# Nanobody variants against a NadR/Ttd14 AAA domain-containing protein

The starting design is a nanobody that finds no well-defined position on its target, a NadR/Ttd14 AAA domain-containing protein. All structures here are modeled, and the binding outcomes are predictions drawn from them, not measurements.

Target sequence, possibly a single domain: MKIAITGAHRVGKTTLAEKLQEHLVDYEFRMEPYHELTELGYEFSEQPTVSDFLEQLDYSITQISTSDRNVIYDRCPIDFLAYIQAIDGSGNIQSIFNKVESIISELDLLVFVPIEEPDLIPGDTSDFQELREDVNEIMADWIGDFGVDVIEVRGTLSNRLEQILSKVTRQTK

Starting binder: QLQLVESGGGLVQAGGSMRLSCAASRNINNYVVGWHRQAPGKQRELVAKIYGGSTDYADSVKGRFTISRDNTKNTVYLQMNSLKVEDTAVYYCAAFTIASDLLYWGQGTQVTVSS

Numbering runs sequentially along each chain, without an antibody scheme. Each design makes one change to the current lead, initially the starting binder.

## D101A

Binder Asp101, in CDR3, has no assignable contacts. What D101A produces is weaker predicted binding. The variant is also poorly placed, so contacts cannot explain the loss, and Asp101 stays.

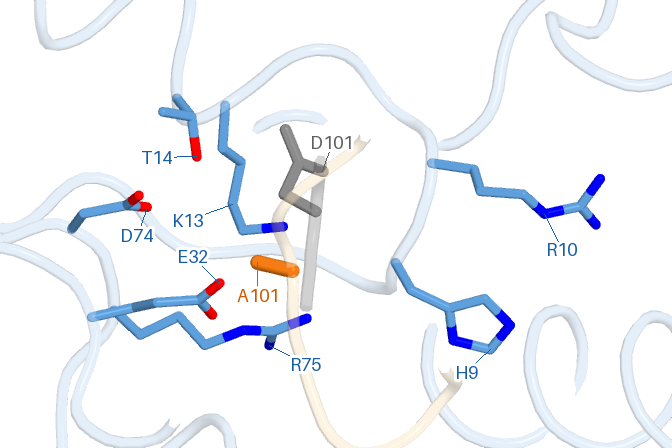
D101A, with the old side chain gray, the new one orange and target residues, including Arg10, Lys13 and Thr14, blue. In every panel, a dashed line is a polar contact in that particular model; some don't hold up in repeat predictions, and the text doesn't count them.

## N29K

Binder Asn29, in CDR1, likewise has no reliable partner. With N29K, predicted binding worsens. The lysine variant remains unsettled on the target, leaving the cause open, and is set aside.

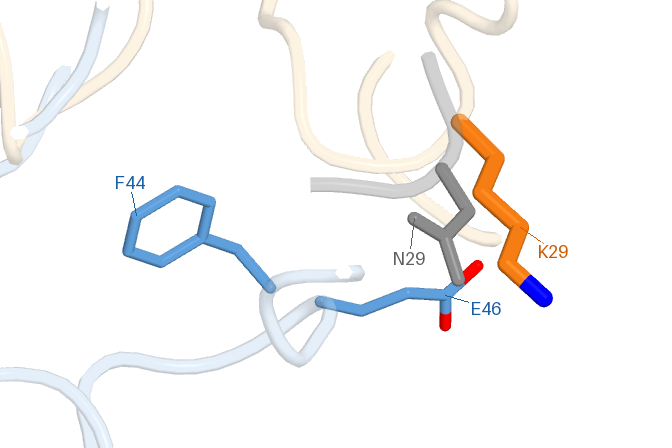
N29K, with target Phe44 and Glu46.

## S100R

This change puts a long, positive side chain at CDR3 Ser100, whose contacts are uncertain. The modeled grip of the S100R variant loosens. No dependable placement emerges to show why, and the starting binder remains the current lead.

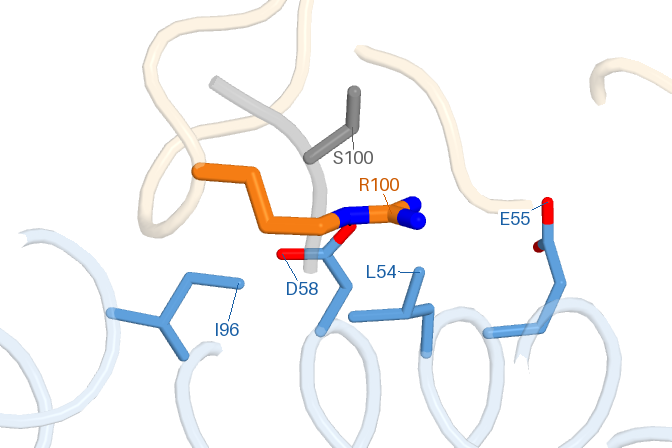
S100R, with the old binder laid onto the new pose beside target Leu54, Glu55 and Asp58.

## L103D

Binder Leu103 is a hydrophobic CDR3 residue with no established contacts. What L103D produces is tighter predicted binding. The binder now takes a defined position, with Asp103 forming a salt bridge to target Arg10. Leucine cannot pair with that charge, which likely explains the gain. This design becomes the current lead.

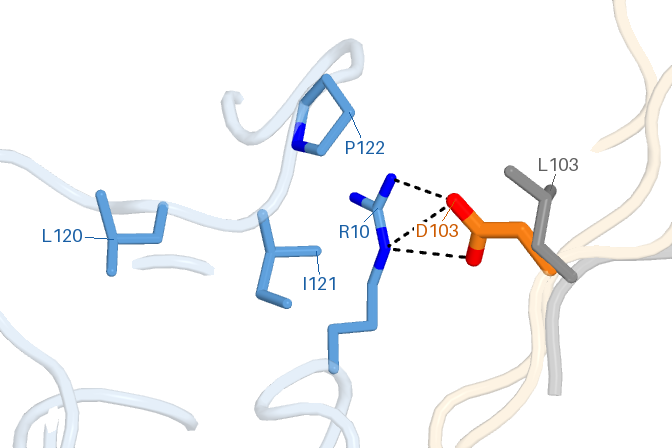
L103D, with target Arg10, Ile121 and Pro122.

## N30F

In the current lead, CDR1 Asn30 rests against target Glu46. With N30F, predicted binding worsens sharply. The binder loses its defined position, perhaps because a bulky nonpolar ring suits this acidic loop residue poorly. Asn30 stays.

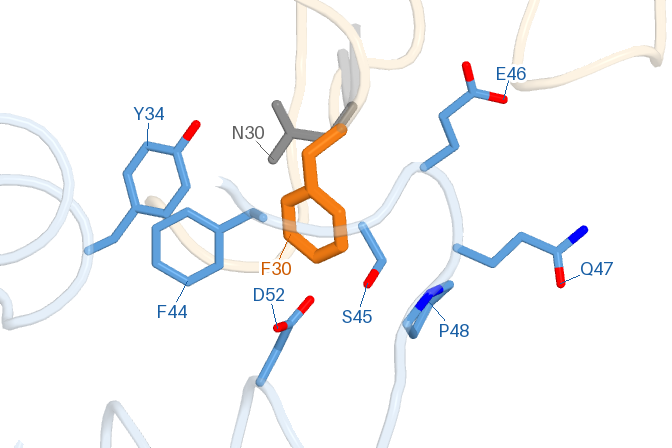
N30F, with target Phe44, Glu46 and Gln47.

## F96Y

Binder Phe96, in CDR3, lies against target Arg10 and Phe128. The computed grip of the F96Y variant loosens. Its placement becomes uncertain, suggesting that this site resists added polarity, even a hydroxyl on the same ring. The change is dropped.

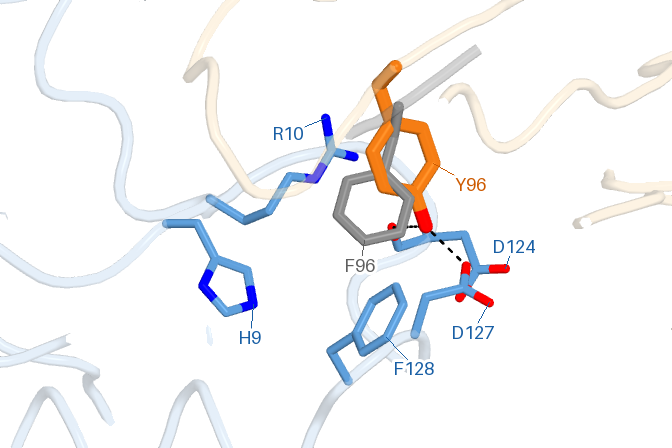
F96Y, with target Arg10, Asp127 and Phe128.

## V32S

Binder Val32, in CDR1, touches target Asp127. V32S yields weaker predicted binding. The complex is no longer well defined, possibly because serine lacks the compact nonpolar surface that valine presents to the target loop. Val32 is kept.

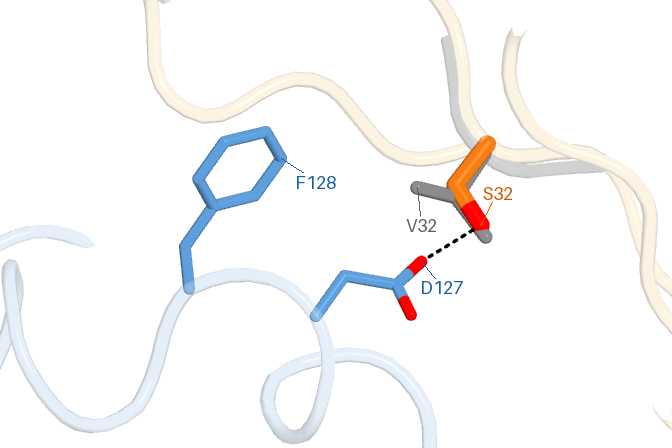
V32S, with target Asp127 and Phe128.

## F96D

Here an acid replaces binder Phe96, the ring that meets target Arg10 and Phe128. The predicted consequence of F96D is much worse binding. No reliable placement survives. Lost packing and repulsion from target Asp124 and Asp127 may outweigh any attraction to Arg10. Both replacements point to a preference for a nonpolar ring, and Phe96 stays.

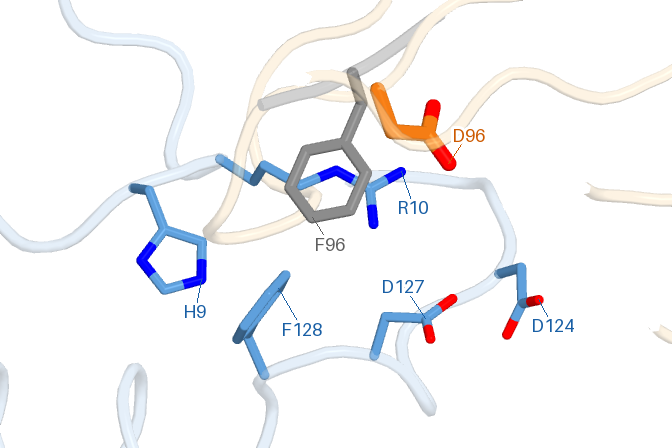
F96D laid onto the earlier design's pose, with target Arg10, Asp124, Asp127 and Phe128.

## I98S

Binder Ile98, in CDR3, nestles among target His9, Pro48, Phe53 and Phe128. The modeled grip of the I98S variant loosens greatly. Its position becomes unclear, probably because a small polar group is a poor filling for this largely hydrophobic pocket. The current lead stands.

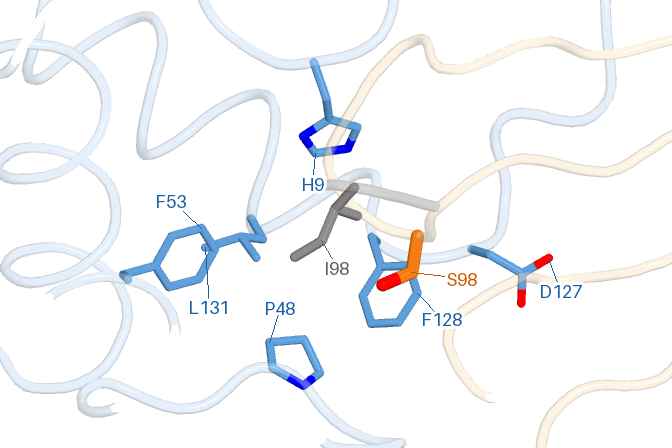
I98S laid onto the earlier design's pose, with target His9, Pro48, Phe53 and Phe128.

## L102P

Binder Leu102, in CDR3, leans on Thr14 in a target helix. What L102P produces is far weaker predicted binding. The variant has no settled placement. Proline restricts the backbone and removes its amide hydrogen, which may distort CDR3 beside the Asp103 salt bridge. The change is dropped.

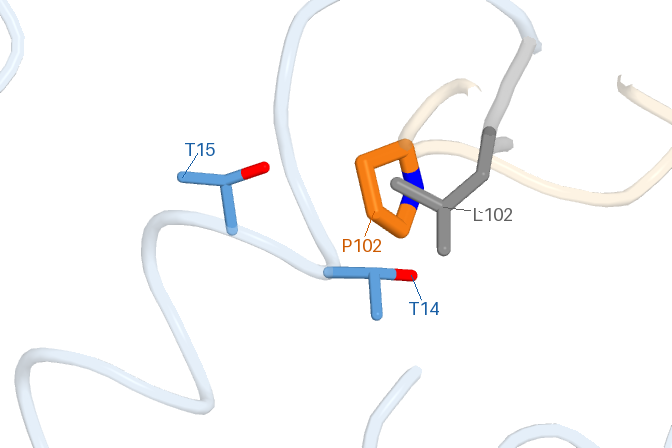
L102P, with target Thr14 and Thr15.

## I98V

This change trims a carbon from binder Ile98, which contacts target His9, Pro48, Phe53 and Phe128. With I98V, predicted binding improves. Val98 touches target His9, Tyr83 and Phe128, while binder Lys49 gains a hydrogen bond to target Thr125. Taken with the serine result, this suggests a pocket that needs a hydrophobic group but seats a slightly smaller one better. The design becomes the current lead, retaining L103D.

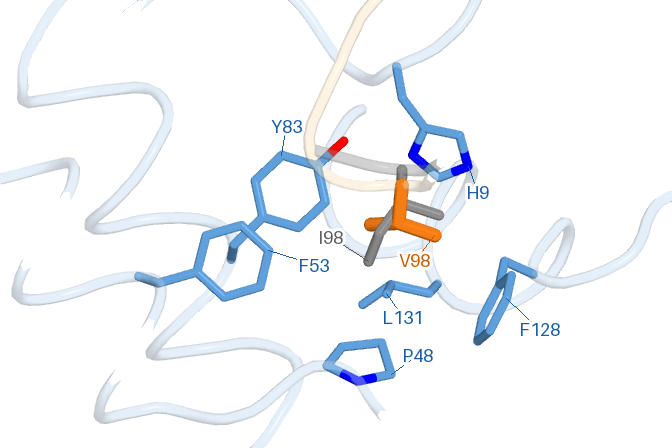
I98V, with target His9, Tyr83 and Phe128.

## L102G

Glycine removes the binder Leu102 side chain that meets target Thr14. The predicted grip of the L102G variant neither tightens nor loosens appreciably. Gly102 has no steady partner. Binder Asp101 trades a hydrogen bond to target Gly12 for a backbone-to-backbone one with Arg10, and binder Tyr51 loses its bond to target Gln47. The leucine contact appears dispensable, but the current lead is unchanged.

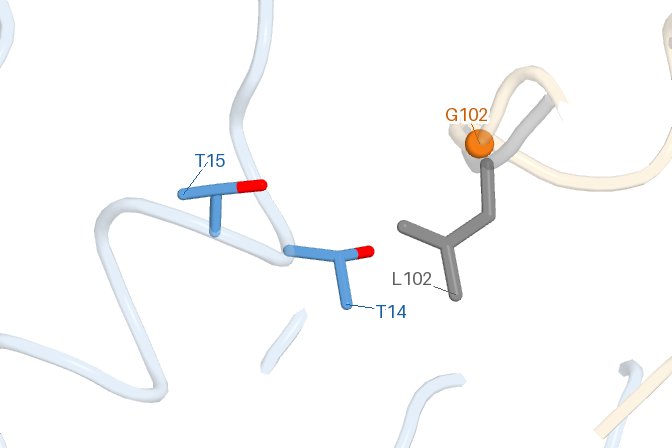
L102G, with target Thr14 and Thr15.

## L102Y

An aromatic ring now replaces binder Leu102 at its contact with target Thr14. L102Y yields much weaker predicted binding. Tyr102 only grazes target Glu32. Binder Gln1 reaches target His35, and binder Lys49 switches from target Thr125 to Ser126. Meanwhile, binder Val32 leaves target Phe128, and binder Tyr51 loses its hydrogen bond to target Gln47. Since glycine is tolerated, the likely problem is bulk that displaces the binder. Leu102 stays.

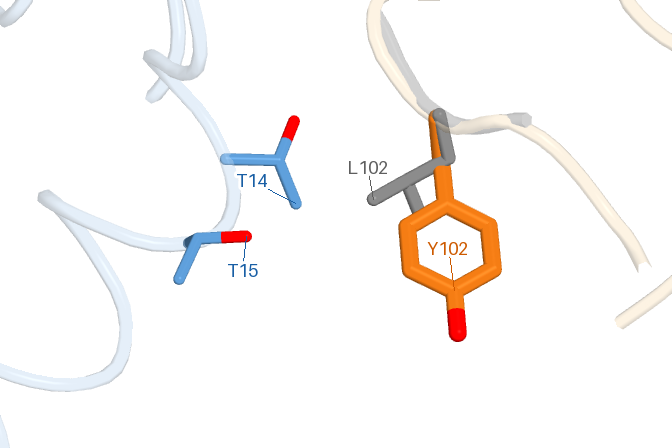
L102Y, with target Thr14 and Thr15.

## V32K

In the current lead, binder Val32 sits against target Phe128. The predicted consequence of V32K is far worse binding. The placement becomes unreliable, even though target Asp127 offers an opposite charge nearby. As with serine, losing a compact hydrophobic contact is the likely cost. Val32 is kept.

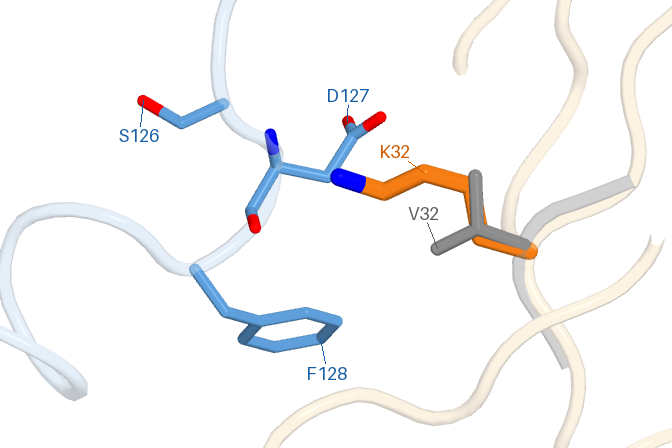
V32K laid onto the earlier design's pose, with target Ser126, Asp127 and Phe128.

## D103S

Binder Asp103 holds the salt bridge to target Arg10. The computed grip of the D103S variant loosens. Ser103 merely brushes Arg10, and hydrogen bonds from binder Gly52 and Asp101 to target Glu46 and Gly12, respectively, disappear. Binder Leu46 meets target Asp124, and binder Lys49 moves from target Thr125 to Ser126. Polarity alone apparently cannot replace the charge, so Asp103 stays.

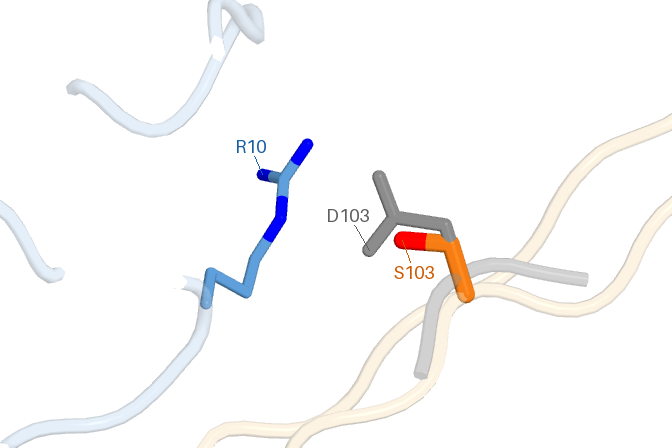
D103S, with target Arg10.

## Y51A

Binder Tyr51, in CDR2, hydrogen-bonds to target Gln47 and the Glu46 backbone, and lies against Gln47 and Phe128. What Y51A produces is weaker predicted binding. Ala51 scarcely reaches target Asp127. Binder Leu46 picks up target Asp124, but binder Lys49 and Gly52 lose their hydrogen bonds to target Thr125 and Glu46. Tyrosine probably bridges two target loops that alanine cannot span, and it is retained.

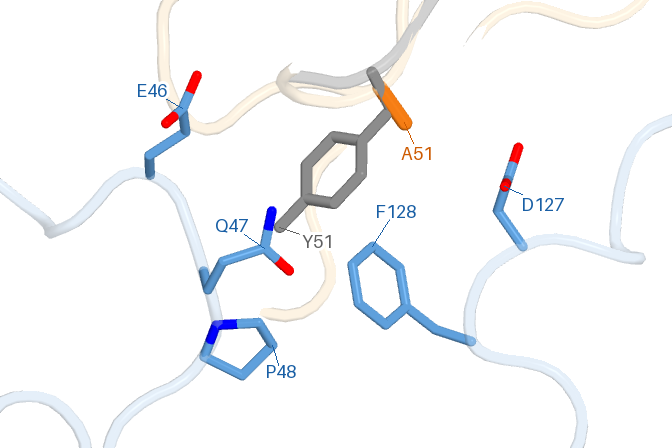
Y51A, with target Glu46, Gln47, Asp127 and Phe128.

## A99Y

Binder Ala99, in CDR3, touches target Tyr34. With A99Y, predicted binding improves. Tyr99 fits against target Tyr34, Phe44, Asp52 and Phe53, and hydrogen-bonds to Asp52 and the backbones of Ser45 and Gln47. Binder Tyr51 gains packing with target Glu46, while binder Lys49 loses its bond to target Thr125. The ring likely fills an aromatic recess while its hydroxyl finds polar partners. This change is carried forward.

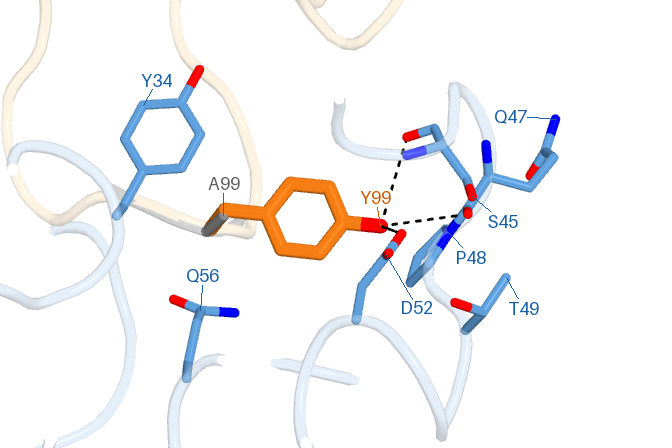
A99Y, with target Tyr34, Ser45, Gln47 and Asp52.

## L103D, I98V and A99Y together

The best design of the series carries these three changes: QLQLVESGGGLVQAGGSMRLSCAASRNINNYVVGWHRQAPGKQRELVAKIYGGSTDYADSVKGRFTISRDNTKNTVYLQMNSLKVEDTAVYYCAAFTVYSDLDYWGQGTQVTVSS

Its predicted binding is far better than that of the starting binder, and its interface is modeled with moderate confidence.

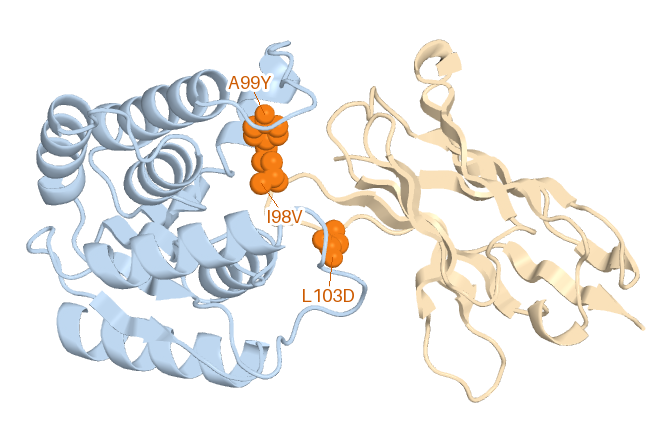
The whole final complex, with the target pale blue, the binder pale orange and the L103D, I98V and A99Y side chains as orange spheres.

## What this target wants from a binder

The predictions favor a CDR3 that combines hydrophobic packing with well-placed acids. On the binder, that means a nonpolar ring at position 96, a small branched hydrophobe at 98, a hydrogen-bonding aromatic at 99 and a negative charge at 103, facing target Arg10. In the final model, binder Asp101 also hydrogen-bonds to the target backbone from Arg10 to Thr14 and pairs with Lys13, which may explain why alanine fares worse there.

Outside CDR3, the models favor binder Asn30 beside target Glu46, a compact nonpolar Val32 against target Asp127 and Phe128, and Tyr51 spanning the two target loops. Binder Arg26, Lys49 and Arg69 form modeled salt bridges with target acids, though no design tests their contribution.

The predictions argue against polar or charged replacements at binder positions 32, 96 and 98, against removing the acid at 101 or 103, and against shrinking Tyr51 or placing a bulky ring at 30. Lysine at 29 and arginine at 100 are disfavored in the starting binder, for unclear reasons. Position 102 can lose its side chain at little predicted cost, but it tolerates neither proline nor tyrosine.